# Mutation Workshop: An Antibody Fv Against an HTH HxlR-Type Domain Protein

The target is an HTH hxlR-type domain-containing protein from Pseudomonadota.

Target sequence: MLLILLENCPRRRIHKILDHKWNSMILYLLSQNPLRTGELQRCMPGISKKMLIQSLKELESYGLINRKVYEVIPPHVSYSLTDIGKKVVEPLFMLYEWADQNEEILDTIEKNMQKTK

Starting design, an antibody Fv (H: heavy chain, L: light chain, each numbered sequentially): VH: DVQLQESGPSLVKPSQTLSLTCSVTGDSVTNYLWSWIRKFPGNRLEYMGYVYSARYSFYNPSLKSRISITRDTSKNQYYLDLNSVTTEDTATYYCANSLLTYWGQGTLVTVSA VL: DIVLTQSPATLSVTPGNSVSLSCRASQSVYELLHWYQQKSHESPRLLIKFVDRLESGIPSRFSGSGSGTDFTLSINSVETEDFGMYFCQQSKSKLFTFGGGTKLEIK

Modelled complex:
Amino acid sequence: MLLILLENCPRRRIHKILDHKWNSMILYLLSQNPLRTGELQRCMPGISKKMLIQSLKELESYGLINRKVYEVIPPHVSYSLTDIGKKVVEPLFMLYEWADQNEEILDTIEKNMQKTK
Amino acid sequence: DVQLQESGPSLVKPSQTLSLTCSVTGDSVTNYLWSWIRKFPGNRLEYMGYVYSARYSFYNPSLKSRISITRDTSKNQYYLDLNSVTTEDTATYYCANSLLTYWGQGTLVTVSA
Amino acid sequence: DIVLTQSPATLSVTPGNSVSLSCRASQSVYELLHWYQQKSHESPRLLIKFVDRLESGIPSRFSGSGSGTDFTLSINSVETEDFGMYFCQQSKSKLFTFGGGTKLEIK
């Protein structure tokens, strides 16, 4: 079946939400446990603190994650999924499970990417 | 505070199914991942797997298709079923949350004829 | 599987002295390495997560260090309640694995 992908259709709307490089990975990690900023950063080698904070602010503004400040010394911040965030993360498990089972396909894709630079 | 408590038989015969229940208080089993771990005689710990939802679970490949981890959201419990047990499955079984921060007290299950 | 090798298997110490426990991974686990204490007839207790993050309620005499494949748990001025088993655990893989443990005992 051929479907038309109008600008405001559900497929383009969810794509816009998950388009940012780190958003789906942050949601996936938070589905497993509430995590502090530094713990999230350690789970994603290569993300800068600036990029992580930017992505966390964006996801919070979307209503996908909660931010909780703990009044201790030194103070720290923990993140968790909202109910909406939990629903959004469910299809990400399908994608990640497929990726885990298809490393040879990913290897081929990466090899082809290197050929085109 | 999250609390977990294992329950089930302490003695199971070879070839039977080992079935354990974890009762969770202080959080909902619909949140996060919920794990089973076992400790063999001799202090070797083995991660058995987790349940996330009715559609998504993970199982240690060494347990093959013998293992099933499921949940009941109305009772706030999750379960371990281990089929075709042998004496090598004798261990203390623990339920735990996703990052293994909170553990149950553990229950010793002996597999013996 | 990611194998975690702990050494020594047994460490005898007089209370008041300091000790270090080693955990070595068969491949890099980055900073996804955690430490547990287990006393006789008790469940494992999380001490340190993510190499060096002390869990709430754990005394400051415990500390952790390392990255990649080599990790250390340090106990400054061991107290009598510290005796028991210590395990490292990695969460880099969905299949969590544990070290074989180090038994800390009174000398």

Every structure and binding effect here is a computer prediction; none of these binders has been made or tested.

## H:Y32T / L:D52S

Problem: The starting design is the current lead. In CDR-H1, H:Y32 packs against target Q32, N33 and P34; in CDR-L2, L:D52 forms a salt bridge with target R42. What happens when threonine and serine replace them?

Solution: The double mutant is predicted to be strongly deleterious, so the current lead stays. The model offers no reliable placement for either new residue. A likely reason is that threonine is too small to replace the tyrosine's packing, while serine has no charge to pair with R42.

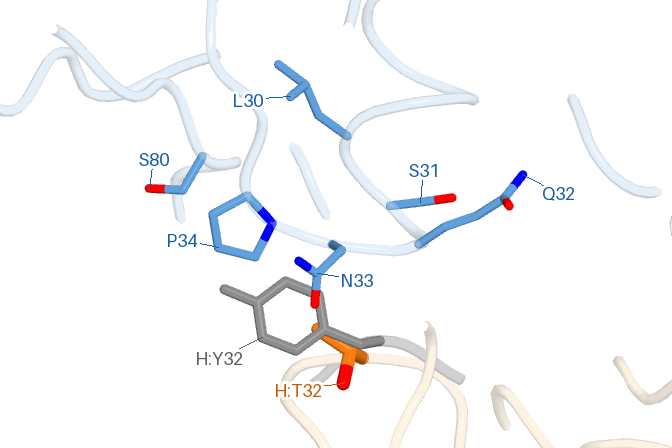
H:Y32T, with the old side chain in gray, the new one in orange and target residues, including Q32, N33 and P34, in blue. Dashes in these pictures mark polar contacts in a single prediction; the text counts only contacts that most of the models share.

## H:L33D / L:E31Y

Problem: H:L33 in CDR-H1 packs on target Q32 and F93. L:E31 in CDR-L1 packs on target R42 and forms a salt bridge with it. How does the lead respond to aspartate at the first position and tyrosine at the second?

Solution: This mutant is expected to hurt binding badly, and the lead is unchanged. Its new contacts can't be read with confidence. Probably aspartate's charge sits poorly beside F93, and tyrosine can't restore the lost salt bridge.

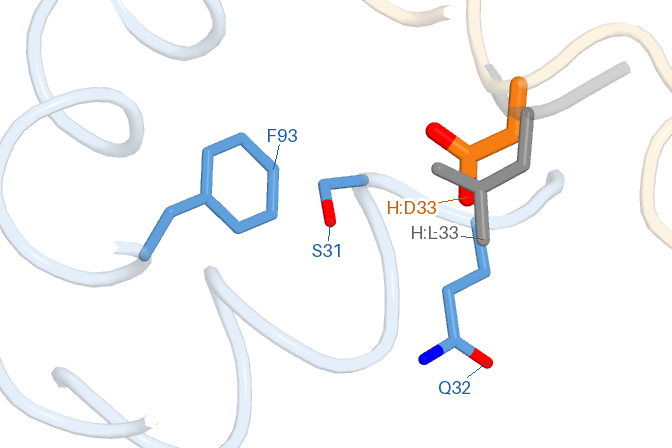
H:L33D, shown with target S31, Q32 and F93.

## H:Y32H / L:K49Y

Problem: H:Y32, still packing on target Q32, N33 and P34, becomes histidine. L:K49, a framework residue in a salt bridge with target E39, becomes tyrosine. Is the pair tolerated?

Solution: A large loss is predicted, and the current lead stands. The modelled pose is too uncertain to show what the new residues touch. One plausible factor is that neutral tyrosine can't form lysine's salt bridge with E39; the two effects can't be separated.

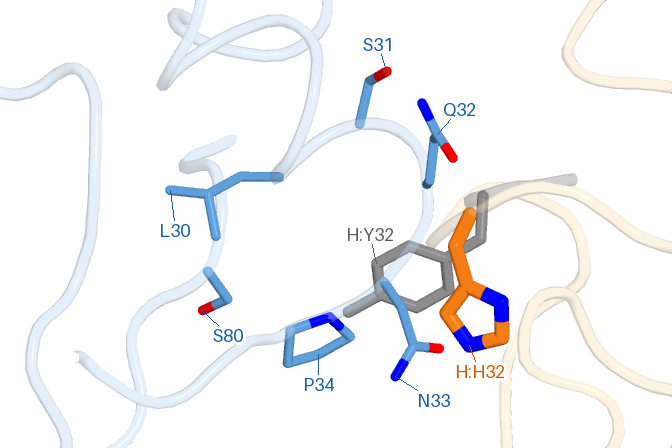
H:Y32H, shown with target residues including Q32, N33 and P34.

## H:Y32Q

Problem: Here a single mutation tests H:Y32 alone. Can glutamine, polar and not aromatic, take over beside target Q32, N33 and P34?

Solution: The mutation by itself is predicted to diminish binding greatly, so the lead carries on as it was. No dependable pose emerges. Glutamine probably lacks the nonpolar surface that this spot rewards.

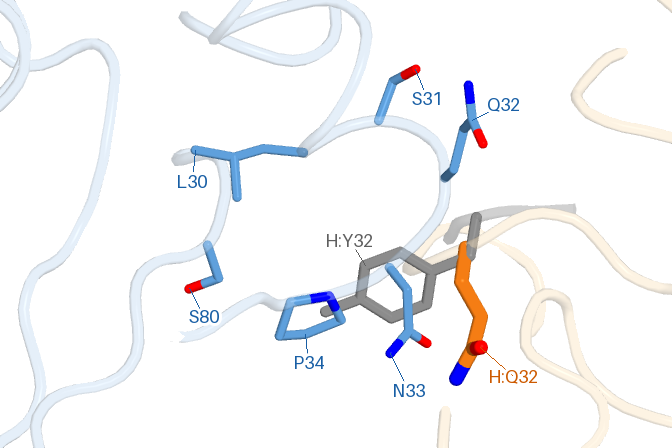
H:Y32Q, shown with target residues including Q32, N33 and P34.

## H:L33G / H:Y52W / H:S53V / H:Y56V

Problem: H:L33 packs on target Q32 and F93. In CDR-H2, H:Y52 packs on F93, H:S53 hydrogen-bonds to E90, and H:Y56 packs on E90, F93 and M94. What do these four mutations do together?

Solution: The mutant is predicted to be highly deleterious and is set aside. The new contacts remain unresolved. Glycine has no side chain to pack and valine can't form serine's side-chain hydrogen bond, which may contribute, but no single mutation can be blamed.

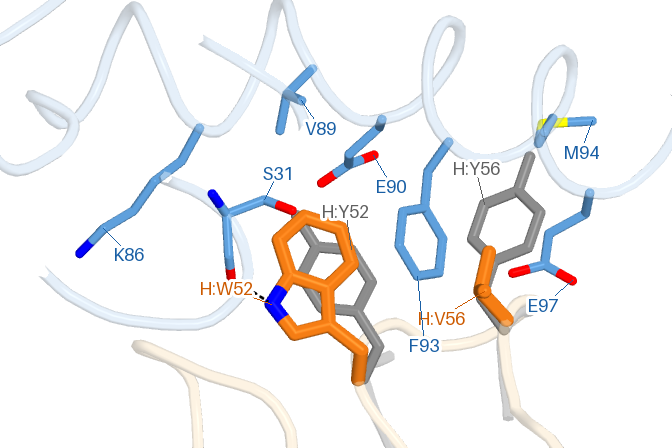
H:Y52W and H:Y56V, shown with target residues including K86, E90, F93 and M94.

## H:L33W / L:R53Q

Problem: H:L33 packs on target Q32 and F93. L:R53 in CDR-L2 lies near target R36 and R42, which carry the same charge. What follows when tryptophan and glutamine come in?

Solution: The pair is expected to help, and this mutant becomes the current lead. H:W33 now packs on Y28, S31, Q32 and F93 and hydrogen-bonds to S31, including its backbone. L:Q53 packs on and hydrogen-bonds to E39. Tryptophan's larger surface and the removal of a like-charge clash both fit the gain, though their shares are unknown.

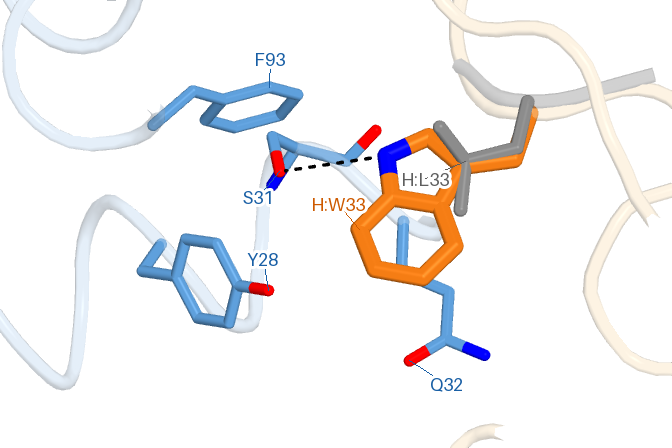
H:L33W, shown with target Y28, S31, Q32 and F93.

## H:Y56A / H:S98G / H:L100G / L:S91R

Problem: H:Y56 packs on target E90, F93 and M94. H:S98 in CDR-H3 packs on Q32 and hydrogen-bonds to its backbone and to N33. H:L100 and L:S91, in CDR-H3 and CDR-L3, have no steady contact. Do three smaller residues and one arginine improve the lead?

Solution: The combination is predicted to be beneficial and becomes the current lead. H:A56 keeps only F93, H:G98 has little contact with Q32, and H:G100 still has none. L:R91 hydrogen-bonds to Q32. Elsewhere, H:Y50 packs on F93, H:Y52 hydrogen-bonds to the backbone of K86, and H:W33 gains a backbone-to-backbone bond with S31. These gains may outweigh the lost packing, but the source of the benefit isn't isolated.

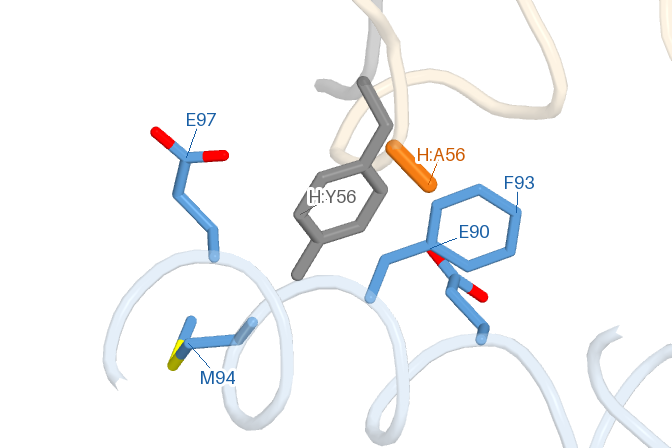
H:Y56A, shown with target E90, F93, M94 and E97.

## H:N31Q / L:F50K

Problem: H:N31 in CDR-H1 packs on and hydrogen-bonds to target K86. L:F50 in CDR-L2 packs on E39, R42 and C43, and its backbone hydrogen-bonds to R42. Can glutamine and lysine stand in?

Solution: Binding is predicted to diminish sharply; the lead is kept. The replacement contacts are not modelled with confidence. Lysine brings a positive charge near R42, a likely source of repulsion, but the effect of H:N31Q remains unknown.

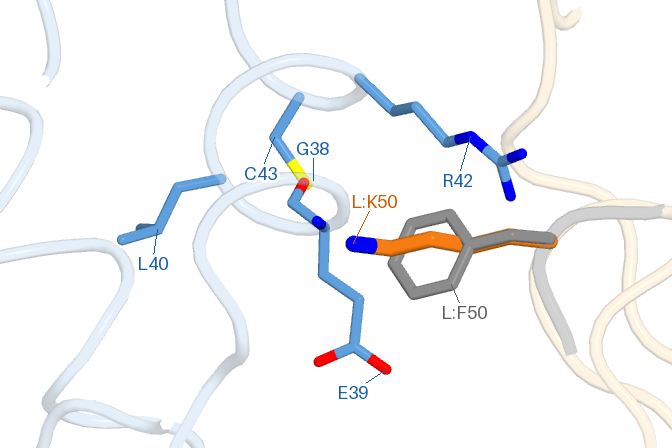
L:F50K, with the mutant laid onto the earlier design's pose, shown with target residues including E39, R42 and C43.

## H:T30S / H:Y32V / H:Y52G / H:R55E

Problem: H:T30 makes only slight contact with target K86. H:Y32 packs on S31, Q32, N33 and P34. H:Y52 packs on S31, V89 and F93 and hydrogen-bonds to the backbone of K86, while H:R55 in CDR-H2 forms a salt bridge with E90. What becomes of the lead when all four change?

Solution: The mutant is expected to hurt severely and goes no further. Its pose can't be trusted. The losses likely include tyrosine packing and an attractive charge pair, since glutamate and E90 are both negative.

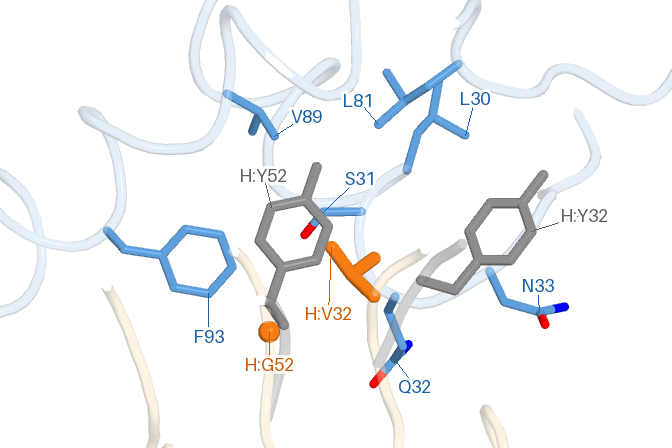
H:Y32V and H:Y52G, with the mutant laid onto the earlier design's pose, shown with target residues including S31, Q32, V89 and F93.

## H:N97Y

Problem: H:N97 in CDR-H3 only grazes target N33. Does a large aromatic residue find more to hold?

Solution: The mutation is predicted to be neutral, so the current lead is retained. H:Y97 merely grazes P34. H:W33 gains a backbone-to-backbone bond with Q32 while H:L99 loses its packing on N33, a trade that may roughly balance.

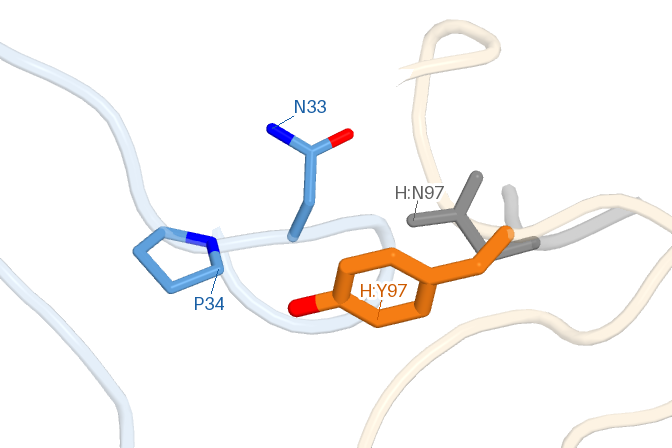
H:N97Y, shown with target N33 and P34.

## H:Y32M

Problem: H:Y32 packs on target S31, Q32, N33 and P34. What if methionine, nonpolar but not aromatic, replaces it alone?

Solution: This single mutation is predicted to boost binding, and the mutant becomes the current lead. H:M32 itself packs only on N33. Nearby, H:W33 gains a backbone-to-backbone bond with Q32, and H:L99 packs on L35 and forms a backbone hydrogen bond to N33. H:Y52 loses its bond to K86, and L:K94 loses a salt bridge with E97. Methionine perhaps lets its neighbors settle better, though the contacts don't fully explain the gain.

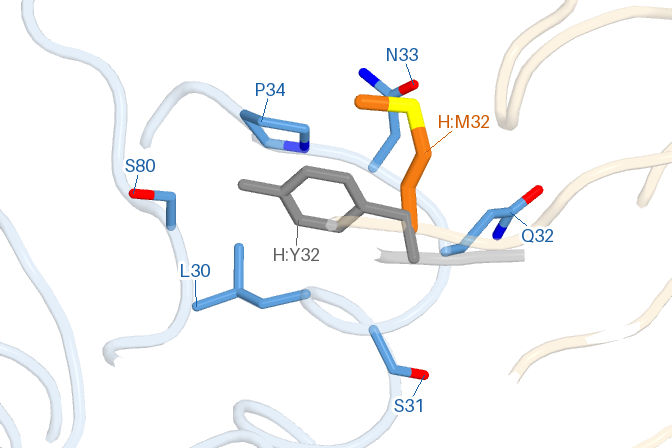
H:Y32M, shown with target residues including S31, Q32, N33 and P34.

## H:Y50F / H:Y52L / H:L99D / L:L32N

Problem: In CDR-H2, H:Y50 packs on target F93 and H:Y52 on S31, V89 and F93. H:L99 in CDR-H3 packs on N33 and L35, with a backbone hydrogen bond to N33. L:L32 in CDR-L1 packs on C43. How does this quadruple mutant compare?

Solution: It is predicted to be strongly deleterious, leaving the lead in place. No clear set of new contacts emerges. Putting charged aspartate beside L35 and polar asparagine beside C43 probably costs nonpolar packing, but the four effects remain entangled.

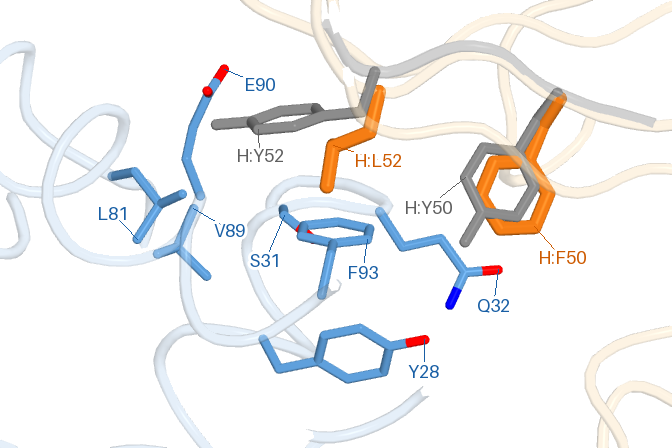
H:Y52L and H:Y50F, with the mutant laid onto the earlier design's pose, shown with target residues including S31, V89, E90 and F93.

## H:M32Y / H:W33F / H:A56Y / L:Q53E

Problem: H:M32 packs on target N33 and H:A56 on F93. H:W33 packs on Y28, S31, Q32 and F93, with hydrogen bonds to S31 and Q32. L:Q53 packs on and hydrogen-bonds to E39. Do two returning tyrosines, a phenylalanine and a glutamate suit the lead?

Solution: A large drop in binding is predicted, and the lead remains. Both tyrosines regain broad packing, and L:E53 forms a salt bridge with R36 but sits near like-charged E39. H:F33, however, packs only on Q32. Phenylalanine can't form tryptophan's side-chain hydrogen bonds, a plausible part of the loss.

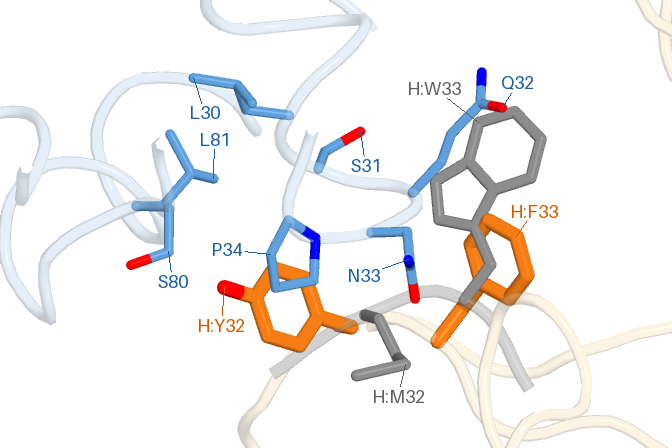
H:M32Y and H:W33F, shown with target residues including S31, Q32, N33 and P34.

## H:Y50F / H:G98F / L:Y30R / L:F50I

Problem: H:Y50 packs on target F93, while H:G98 barely reaches Q32 and N33. L:Y30 in CDR-L1 packs on P45. L:F50 packs on E39, R42 and C43 and has a backbone hydrogen bond to R42. What does this set do?

Solution: The mutant is expected to hurt, and the lead is not replaced. The whole pose shifts. H:F98 packs on Q32, but H:F50 and L:R30 have no steady contact and L:I50 only skims R42. Isoleucine's smaller, nonaromatic side chain may be a poor substitute for phenylalanine, though the shift blurs any single cause.

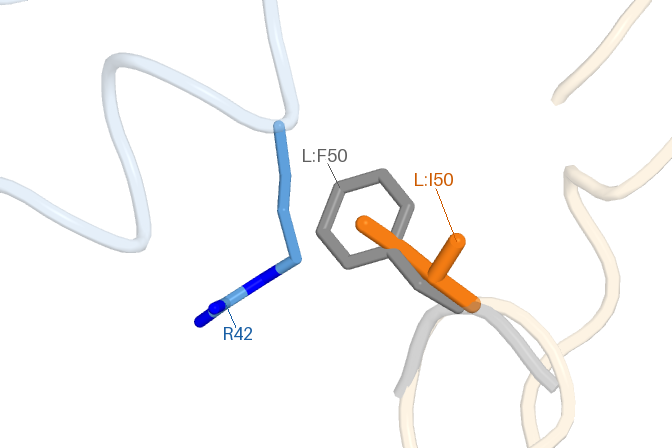
L:F50I, with the old binder laid onto the new pose, shown with target R42.

## H:W33M / H:L99A

Problem: H:W33 packs on target Y28, S31, Q32 and F93 and hydrogen-bonds to S31 and Q32. H:L99 packs on N33 and L35, with a backbone bond to N33. Can methionine and alanine do these jobs?

Solution: The pair is predicted to diminish binding greatly, so the lead holds. H:M33 keeps Q32 and F93 but none of the hydrogen bonds; H:A99 keeps only N33. Less side-chain surface at both positions is a likely contributor.

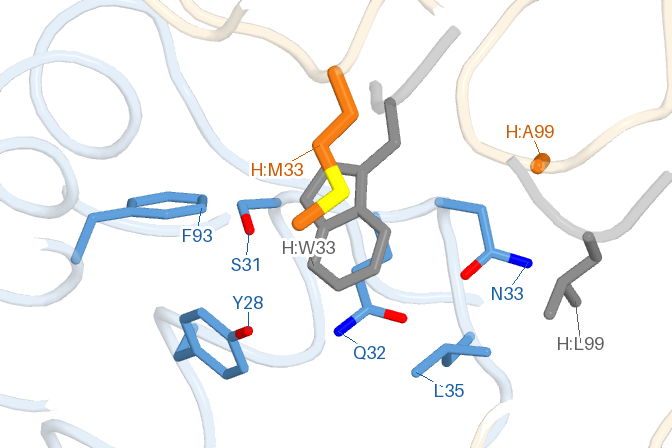
H:W33M and H:L99A, shown with target residues including Y28, S31, Q32, L35 and F93.

## H:M32Y / H:W33F / H:A56Y / L:Q53R

Problem: The three heavy-chain mutations tried earlier with L:Q53E now come with L:Q53R. The lead's residues still make the same contacts: H:M32 with target N33, H:W33 with Y28, S31, Q32 and F93, H:A56 with F93, and L:Q53 with E39. Does arginine change the picture?

Solution: This mutant, too, is predicted to be highly deleterious; the current lead survives. Its contacts can't be assigned reliably. Swapping the charge at L:53 doesn't rescue the set, which hints that the shared heavy-chain mutations carry much of the cost.

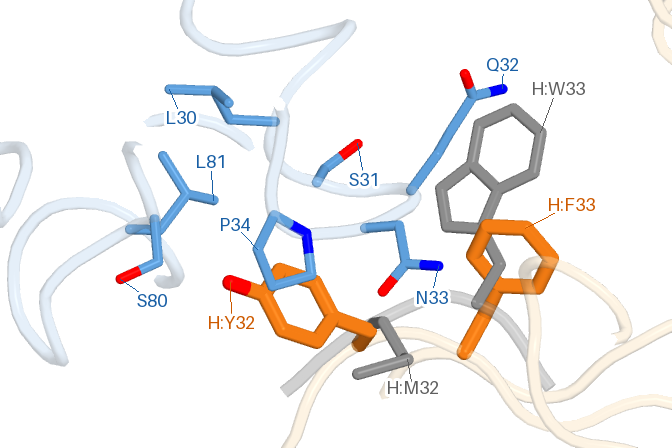
H:M32Y and H:W33F, shown with target residues including S31, Q32, N33 and P34.

## H:T30R / H:Y50G / H:S53N / H:G98R

Problem: H:T30 grazes target K86, H:Y50 packs on F93, H:S53 hydrogen-bonds to E90, and H:G98 grazes Q32 and N33. What do two arginines, a glycine and an asparagine bring?

Solution: The combination is expected to hurt substantially and is not adopted. The model settles on no convincing pose. Arginine near K86 risks repulsion, and glycine can't supply tyrosine's packing, but the separate costs are unknown.

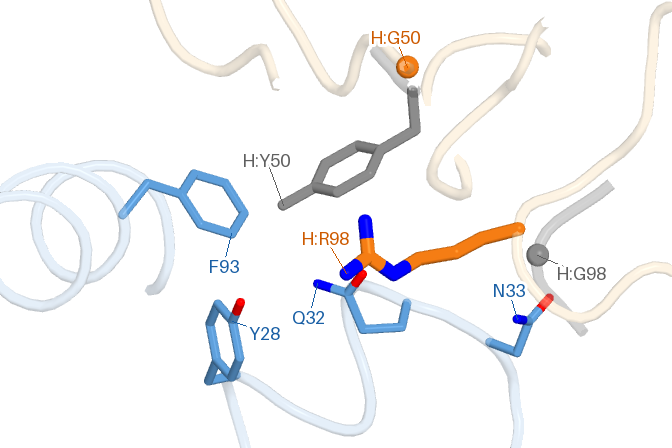
H:G98R and H:Y50G, shown with target Y28, Q32, N33 and F93.

## H:L99Y / L:Y30F / L:L32I / L:K49N

Problem: H:L99 packs on target N33 and L35, with a backbone hydrogen bond to N33. L:Y30 packs on P45, L:L32 on C43, and L:K49 forms a salt bridge with E39. Are these four replacements close enough?

Solution: A severe loss is predicted, and the current lead stays. H:Y99 and L:I32 keep their packing, but L:F30 has no steady contact and L:N49 trades the salt bridge for a hydrogen bond. H:W33 also loses contact with Y28 and a backbone bond with S31. The bulkier tyrosine may disturb its surroundings, but the cause isn't isolated.

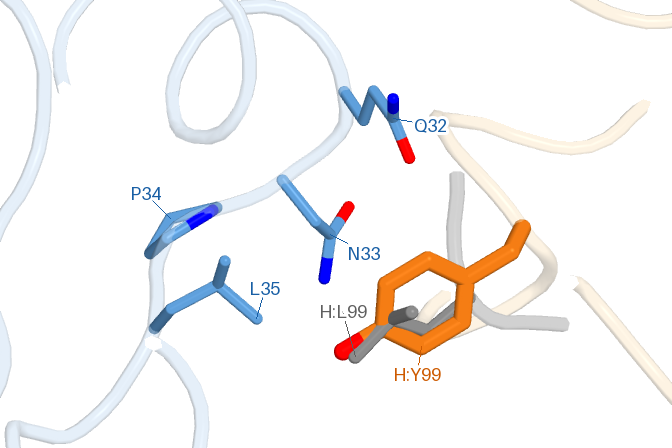
H:L99Y, shown with target Q32, N33, P34 and L35.

## The Final Lead

The best design is the H:Y32M mutant, which also carries H:L33W, H:Y56A, H:S98G, H:L100G, L:R53Q and L:S91R. It is predicted to bind far better than the starting design, with moderate confidence in its interface.

Final design: VH: DVQLQESGPSLVKPSQTLSLTCSVTGDSVTNMWWSWIRKFPGNRLEYMGYVYSARASFYNPSLKSRISITRDTSKNQYYLDLNSVTTEDTATYYCANGLGTYWGQGTLVTVSA VL: DIVLTQSPATLSVTPGNSVSLSCRASQSVYELLHWYQQKSHESPRLLIKFVDQLESGIPSRFSGSGSGTDFTLSINSVETEDFGMYFCQQRKSKLFTFGGGTKLEIK

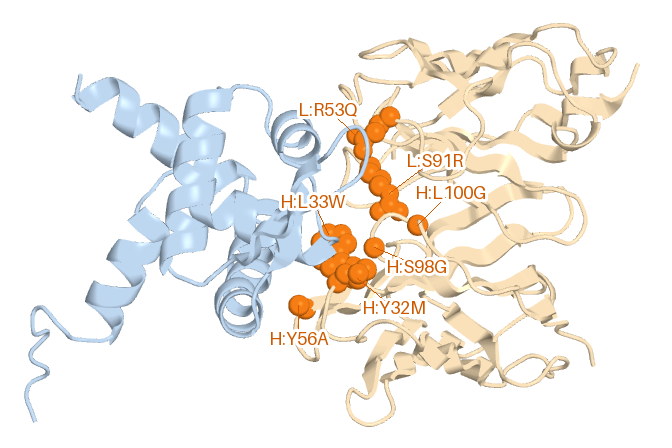
The whole final complex, with the target in pale blue, the binder in pale orange and the side chains that differ from the start as orange spheres.

## What This Target Wants From a Binder

The predictions favor a heavy chain that packs around target F93 and the S31 to L35 stretch. At H:33, tryptophan is the preferred choice: it combines broad packing with hydrogen bonds, and mutants with aspartate, glycine, phenylalanine or methionine there all fare much worse, though always alongside other changes. At H:32, methionine beats tyrosine in a direct test, and glutamine alone is strongly disfavored.

H:Y50 and H:Y52 are best kept as aromatic packing residues, and H:L99 as a medium-sized nonpolar one; their replacements fail only in combinations, so this advice is tentative. Small residues at H:56 and H:98 appear in the improved designs, again without isolated proof.

On the light chain, the predictions favor matching charge: L:E31 and L:D52 opposite target R42, L:K49 opposite E39, and L:K94 opposite D100. L:F50 supplies packing beside R42, and neutral glutamine at L:53 suits E39. What to avoid is polar or charged residues in the nonpolar contacts, like charges facing each other, and many simultaneous changes to contacts that already work.